# Tracing side-chain changes in a minibinder for a PIN domain

The target was a PIN domain-containing protein. Its binding site was mostly helical, combining nonpolar side chains with several arginines and an adjoining loop. The binder was a 64-residue minibinder with two helices and a long tail.

Target sequence: MHSIVLDTSVIVGALRSGQGAGNALLREVAQGNLELLATPALFFEYEEVLKRAEHRIVTAMSEDAVDRFLAALASACRPVEIRYRWRPQLPDANDEMLLEAAVNGQADALVTYNLKHFRTASVRFGLRVMQPGTFLMEMRDG

Starting binder: MRRSKALELGLDIVDLAQELKASGGGPEAERLEAEIDRLIEELDQQPEPEFNYDAYRLRRRRRR

Here is the predicted structure of the unmutated complex.
């Protein structure tokens, strides 16, 4: 069974469109076909970003709806214990948290729209970094 | 890995909320609101997961 870490951009995309690849990936997680790895730090980031007005407008979610969704998402996640830490490799602390979760959780992929952010780290840590649609097609095609 | 009915319901609620926003009001909006309310009630009845939800909830309590 595949395991992934999701960038916040993928979560936002999934919630704004039920027909997108991000939404489909979350549906696979709900069905038990895909394992979602997360940490409490990632959930704080998801909450902060999803509650911004610009994101709530496009998702049509109140703050209560964000809380409800994140509680539901947490029910389906596998927690990652951070055992390996290193000096920051990336300029954005949020990207660093994603990298930490993916490496410590031994994720099959970090799924993001921001591939360029992780190019060097991908090589250094042997981490696959993919866009949502690419990963979804790989799961389905084999 | 286990199925998560809670996540399934959470996604259904979000998708219906998008449809509600697009509906423009009237009987369709009322139907969508009723369905969303029903799903929220069902979600609230789901068992709590073993997963690290309590750590997340504790941080929210400290910030609020």
């Amino acid at each position: 069974m595949h395991s992934i870490v999701l960038d916040t951009s993928v979560i936002v995309g999934a919630l704004r469109s039920g027909q997108g690849a991000g939404n489909a990936l979350l549906r696979e997680v709900a069905q038990g076909n895909l394992e979602l790895l997360a940490t409490p730090a990632l959930f704080f980031e998801y909450e902060e970003v999803l509650k911004r007005a610009e994101h709530r407008i496009v998702t049509a979610m109140s703050e209560d709806a964000v809380d409800r969704f994140l509680a539901a998402l947490a029910s389906a996640c596998r927690p990652v214990e951070i055992r390996y830490r290193w000096r920051p490799q990336l300029p954005d602390a949020n990207d660093e948290m994603l990298l930490e979760a993916a490496v410590n959780g031994q994720a099959d992929a970090l799924v993001t729209y921001n591939l360029k952010h992780f190019r060097t780290a991908s090589v250094r840590f042997g981490l696959r970094v993919m866009q949502p649609g690419t990963f979804l097609m790989e799961m389905r095609d084999g | 890995m286990r199925r998560s009915k809670a996540l399934e319901l959470g996604l259904d609620i979000v998708d219906l909320a998008q449809e509600l926003k697009a509906s423009g009001g009237g009987p369709e909006a009322e139907r969508l609101e009723a369905e969303i309310d029903r799903l929220i009630e069902e979600l609230d009845q789901q068992p709590e997961p073993e997963f690290n939800y309590d750590a997340y909830r504790l941080r929210r309590r400290r910030r609020r």

Every structure and binding effect described here was computed, not measured. Each variant was built on the running best, initially the starting binder, and compared with it.

## 1. M1I and R59Q

Binder M1 lay against target M1 and E35, while binder R59 had no steady partner. The variant's predicted affinity came out even with the running best, so neither change was kept. I1 touched target G32 instead, and Q59 remained unengaged, suggesting that neither original side chain was essential.

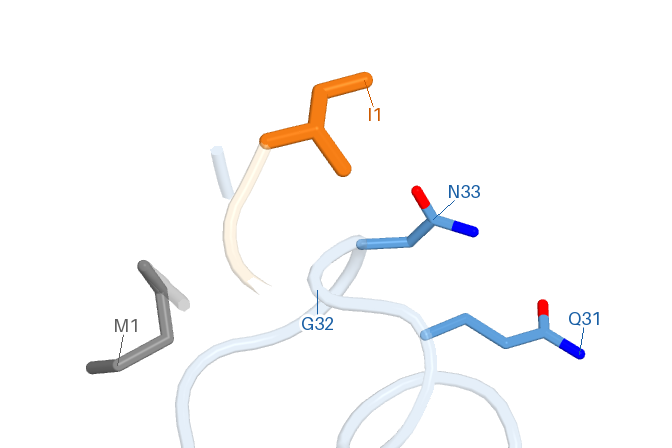
M1I near target Q31, G32 and N33, with the old binder overlaid on the new pose (old side chain gray, new orange, target residues blue). In every panel, a dashed line is a polar contact in that particular model; the text goes by what most predictions agree on, which may be fewer bonds.

## 2. L7N and R60N

Binder L7 nestled among target V29, A30, F69, A72, L73 and A76. Binder R60 formed a salt bridge with target E47, near the like-charged K51. For this binder, the changes greatly hindered predicted binding and were discarded. No reliable bound structure emerged. A polar amide plausibly suited leucine's greasy pocket poorly, though losing the salt bridge may also have mattered.

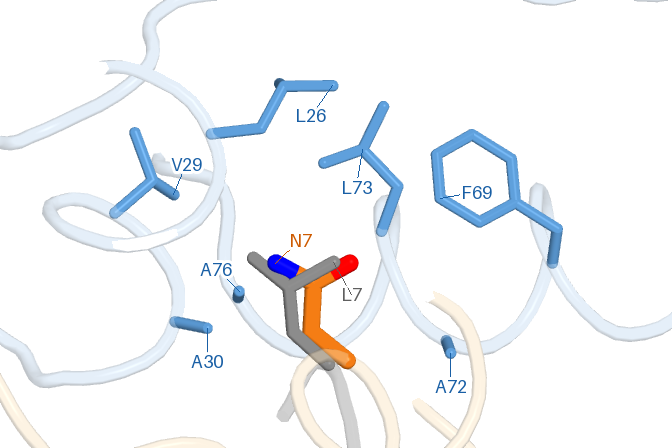
L7N with target V29, A30, F69 and L73.

## 3. S4N

Binder S4 hydrogen-bonded to target S75 and, backbone to backbone, to A30. Put simply, S4N was predicted to stick just as before, and was not kept. Asparagine preserved these bonds and added one to the backbone of target S75. Exposed hydrogen bonds compete with water, which may explain the lack of gain.

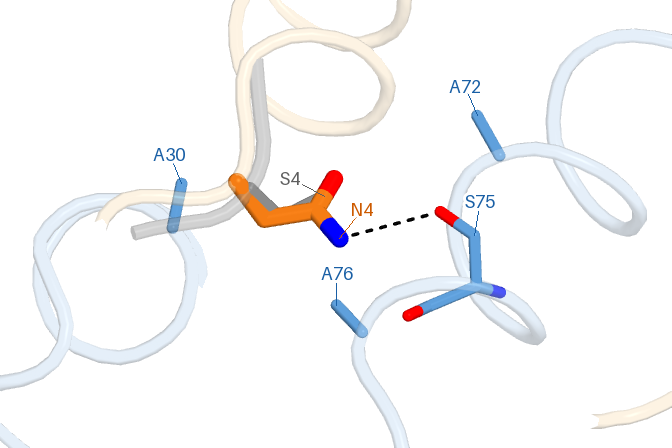
S4N with target A30, S75 and A76.

## 4. A6L and Q18E

Binder A6 touched target A72, and binder Q18 hydrogen-bonded to the backbone of target V58 and T59. In predicted binding, this variant was far inferior to the running best and was dropped. L6 still met target A72, but E18 shifted to target S17 and G18, while binder L7 and L11 lost target F69. Glutamate cannot donate hydrogen bonds as glutamine does, a possible cause, although the bulkier L6 could also have disturbed the helix's seating.

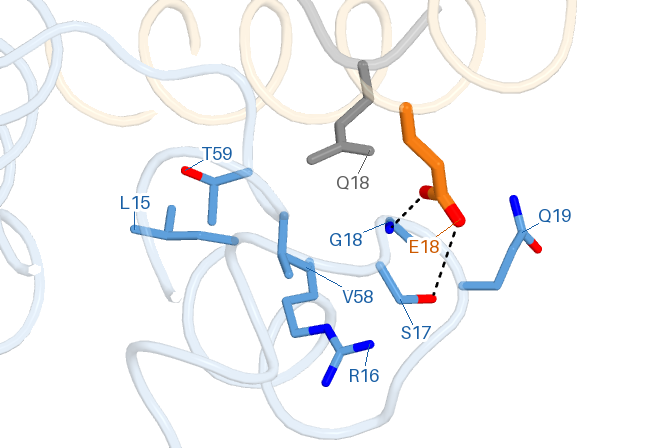
Q18E with target S17, G18, V58 and T59.

## 5. A17L

Binder A17 only grazed target A60. The A17L variant appeared, by computation, to bind more strongly, and it became the running best. Leucine reached both A60 and M61 in the target's loop, probably burying nonpolar surface that alanine was too short to cover.

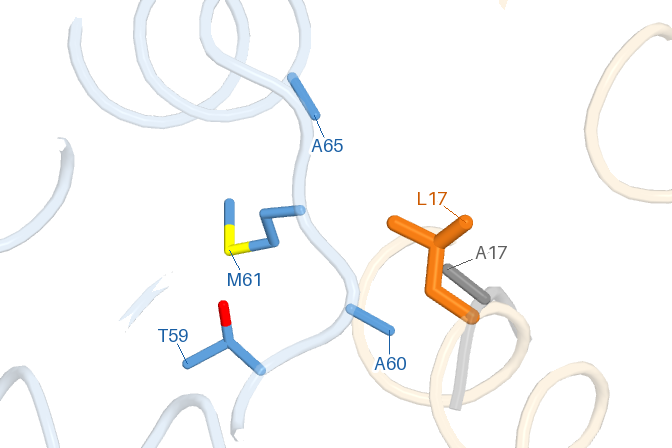
A17L with target A60 and M61.

## 6. E50N

Binder E50, in the tail, had no lasting target contact. The predicted affinity of E50N came out level, and the change was set aside. Asparagine merely brushed target A74, S75 and C77, presumably too lightly to matter.

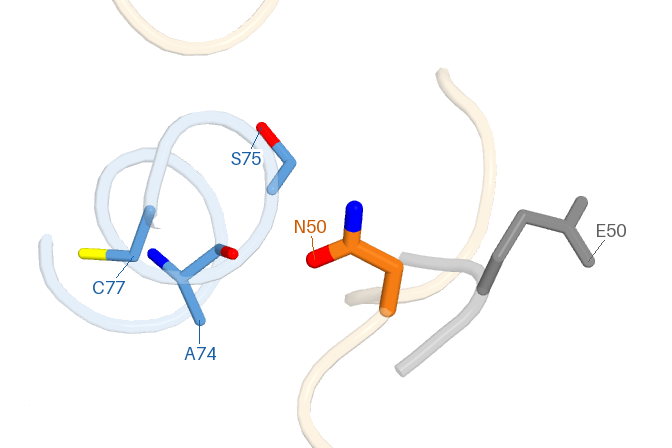
E50N with target A74, S75 and C77.

## 7. D15W

Binder D15 hydrogen-bonded to target N23 and formed a salt bridge with R27. For this binder, D15W was computed to be binding-neutral and was not adopted. Tryptophan found no steady partner, so the aspartate's interactions seemed dispensable, perhaps because binder D12 could also pair with target R27.

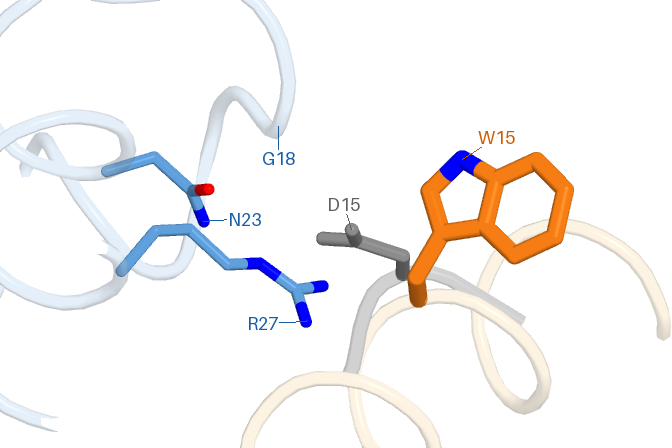
D15W with target N23 and R27.

## 8. E50N and F51W

Binder E50 was unengaged, and binder F51 rested on target P79. The variant was expected to stick as tightly as before, leaving the running best unchanged. N50 stayed free, while W51 spread across target T39, P40, F43, A74 and P79 and hydrogen-bonded to the A74 backbone. The contacts did not explain why this brought no gain.

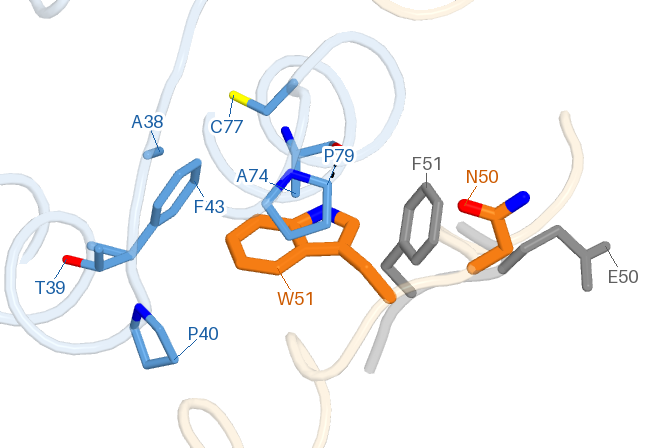
F51W and E50N with target P40, F43, A74 and P79.

## 9. E8Q and D15E

Binder E8 skimmed target R27 and A30, while binder D15 engaged target N23 and R27. In modelled binding, the variant was on par with the running best and was not retained. Q8 remained peripheral, and E15 kept the salt bridge but lost the hydrogen bond to target N23. This polar edge seemed forgiving.

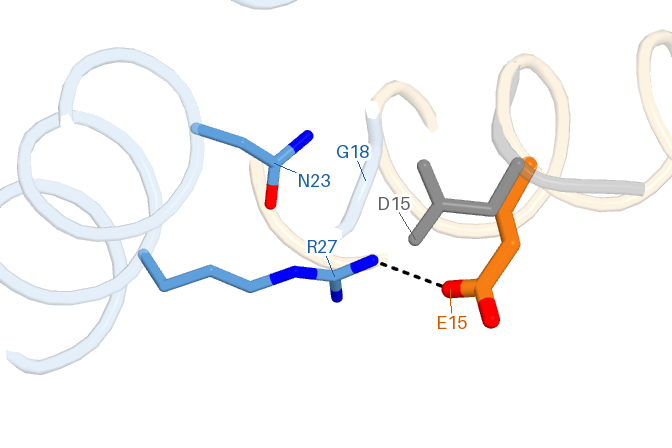
D15E with target N23 and R27.

## 10. M1L

Binder M1 now touched target M1, G32 and E35. Predictions suggested that M1L bound about as strongly, so methionine stayed. Leucine met the same partners, as might be expected of a similarly sized nonpolar residue.

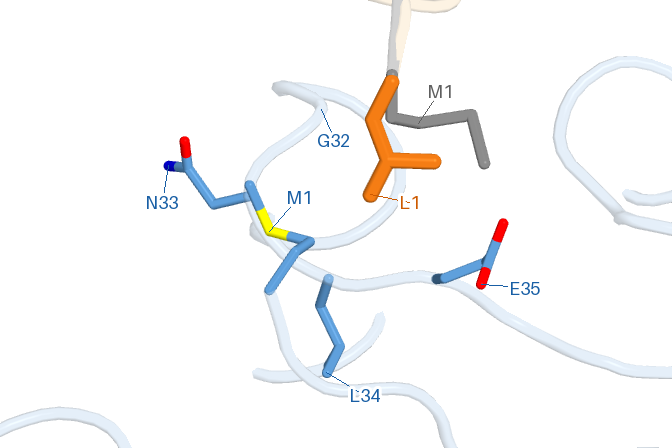
M1L with target M1, G32 and E35.

## 11. E8K and F51R

Binder E8 lay at the fringe of target R27 and A30, and binder F51 sat on target P79. Computed affinity came out even, and neither change was carried forward. K8 remained marginal despite the reversed charge, and R51 had no stable contact. An aromatic ring at binder position 51 therefore appeared optional.

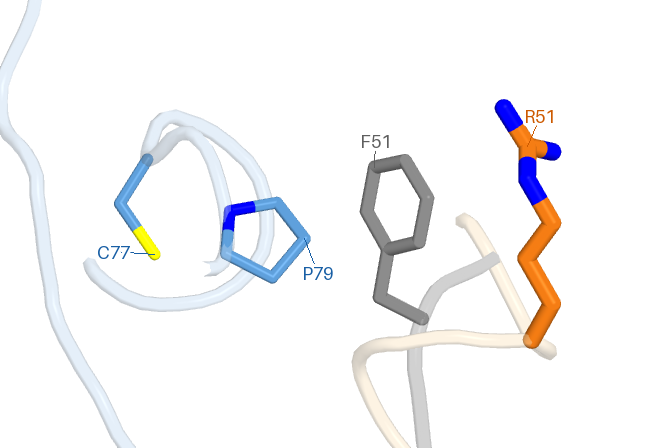
F51R with target C77 and P79.

## 12. L11Y and D15E

Binder L11 lay against target L26, R27 and F69, and binder D15 paired with target N23 and R27. Together, the changes severely hindered predicted binding and were discarded. E15 kept its partners. Y11 reached farther, hydrogen-bonding to target N23 and the A14 backbone, while binder Q18 lost its bonds to target V58 and T59. Since D15E was tolerated in variant 9, tyrosine was the likelier cause, its bulk perhaps displacing the helix.

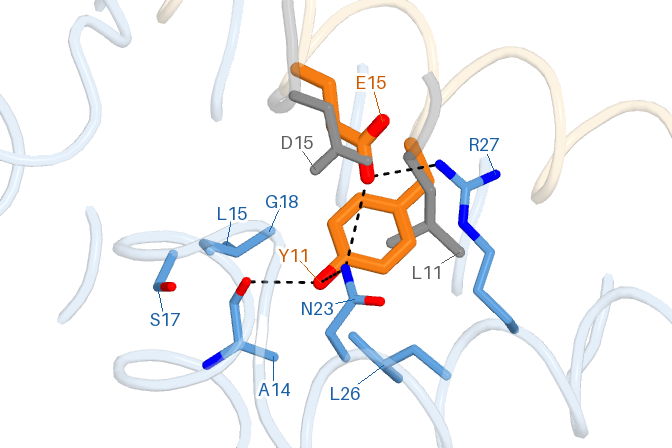
L11Y and D15E with target A14, N23, L26 and R27.

## 13. A6F and L7W

Binder A6 touched target A72, beside binder L7 in its nonpolar pocket. The variant was predicted to stick far less tightly and was dropped. Its placement on the target was uncertain. Either large ring might have crowded this closely fitted surface.

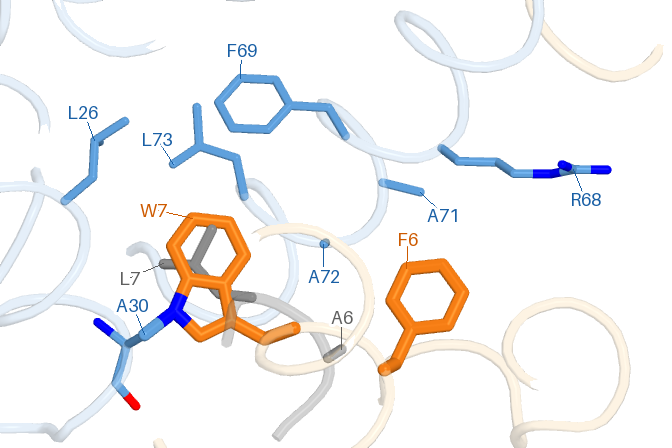
L7W and A6F with target A30, F69, A72 and L73.

## 14. L7I and F51V

Binder L7 filled the pocket around target V29 and L73, and binder F51 touched target P79. In computed binding, this variant was greatly inferior and was not kept. The modelling gave no dependable pose. Position 51 had tolerated tryptophan and arginine, which cast suspicion on L7I without proving it responsible. Isoleucine branches nearer the backbone than leucine, so shape may have mattered as well as greasiness.

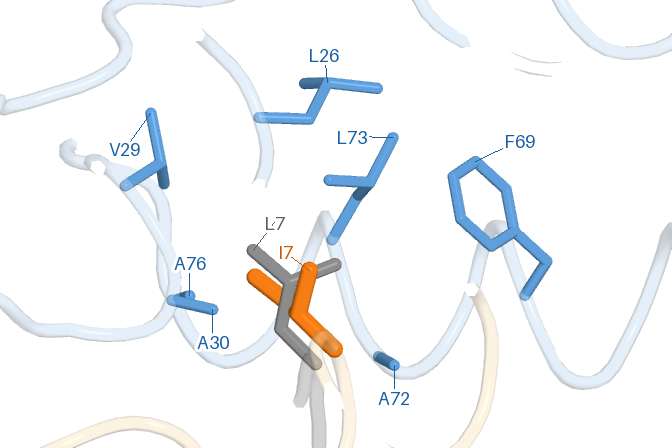
L7I with target V29, A30, L73 and A76.

## 15. Y53L

Binder Y53 leaned on target P40. The Y53L variant seemed, in prediction, to bind about as strongly and was set aside. Leucine settled against target F43 and A74, apparently trading one nonpolar contact surface for another.

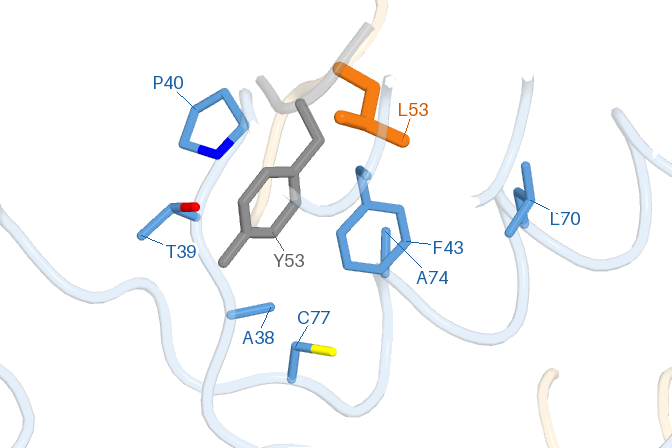
Y53L with target P40, F43 and A74.

## 16. K21A

Binder K21 touched target A60 and hydrogen-bonded to the I57 backbone. The predicted affinity of K21A matched the running best, so lysine stayed. Alanine lost the bond and scarcely reached target A60, implying that the long, flexible lysine had contributed little.

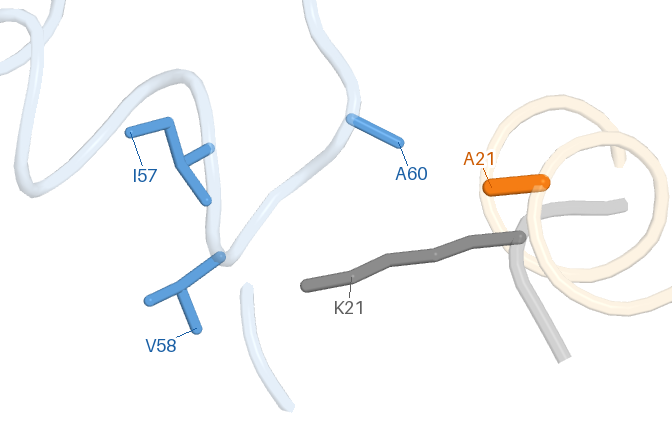
K21A with target I57 and A60.

## 17. G10S and L58P

Binder G10 hardly reached target F69, and binder L58 grazed target L70. For this binder, the pair helped predicted binding, making a new running best. S10 sat against target F69, which binder L7 and L11 no longer touched. P58 had no steady partner, but binder Y53 gained target L70 and binder Y56 gained target F44. Serine may have filled a gap or steadied the helix, and proline may have repositioned the tail. Neither was tested alone.

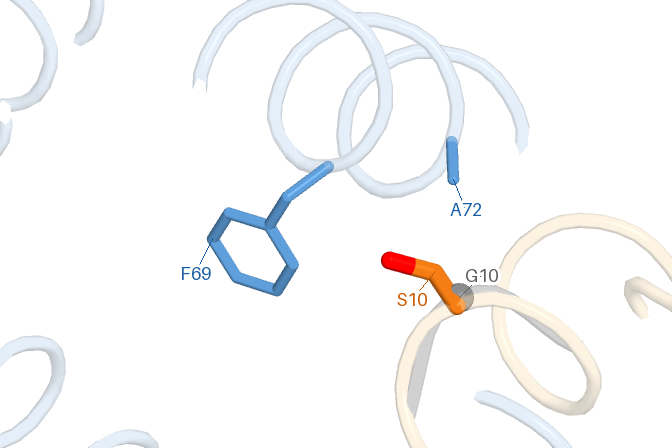
G10S with target F69 and A72.

## 18. R3P and E8Q

Binder R3 touched target Q31, to which binder E8 now hydrogen-bonded. Put simply, the variant was predicted to stick just as before, and it was not adopted. P3 maintained its contact, whereas Q8 lost the hydrogen bond, which presumably had been worth little.

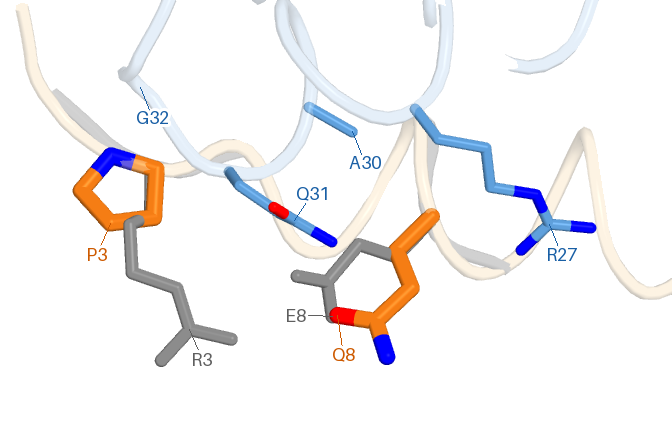
R3P and E8Q with target R27, A30 and Q31.

## What the target wanted

The best design overall, variant 17, carried G10S, A17L and L58P. Its interface was modelled with confidence, and its predicted binding was far better than the starting binder's.

Final binder: MRRSKALELSLDIVDLLQELKASGGGPEAERLEAEIDRLIEELDQQPEPEFNYDAYRPRRRRRR

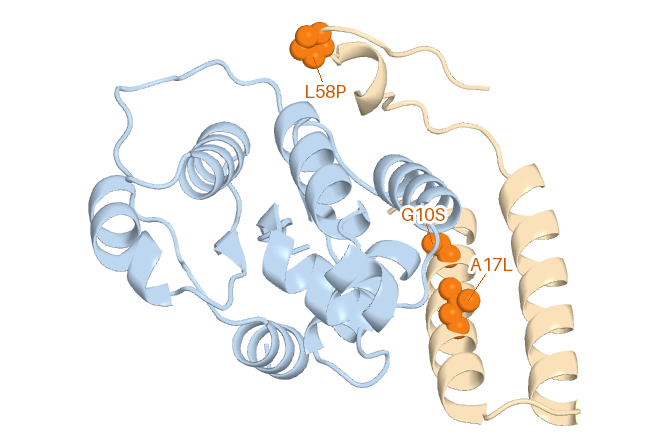
The final complex, with the target pale blue, the binder pale orange and the changed side chains as orange spheres.

The predictions favored a closely fitted, largely nonpolar face on the binder's first helix. This meant leucine at position 7 against target V29, A30, L73 and A76, leucine at 11 against target L26, and V14 beside target L15 and M61. Leucine at 17, covering target A60 and M61, was the only change to improve predicted binding alone. Serine at 10 was favored together with proline at 58.

Around this core, binder Q18 hydrogen-bonded to the target's loop, and binder D12 and D44 paired with target R27 and R68, respectively. Binder F51, Y53 and Y56 covered the nonpolar patch around target P40, though 51 and 53 accepted other residues. Positions 1, 3, 4, 8, 15, 21, 50 and 59 were also tolerant.

The predictions argued against replacing L7, enlarging positions 6 or 11, or putting an acid at 18, although each warning came from paired changes. Overall, they favored side chains sized to the target's nonpolar surface over extra bulk or additional hydrogen bonds at its rim.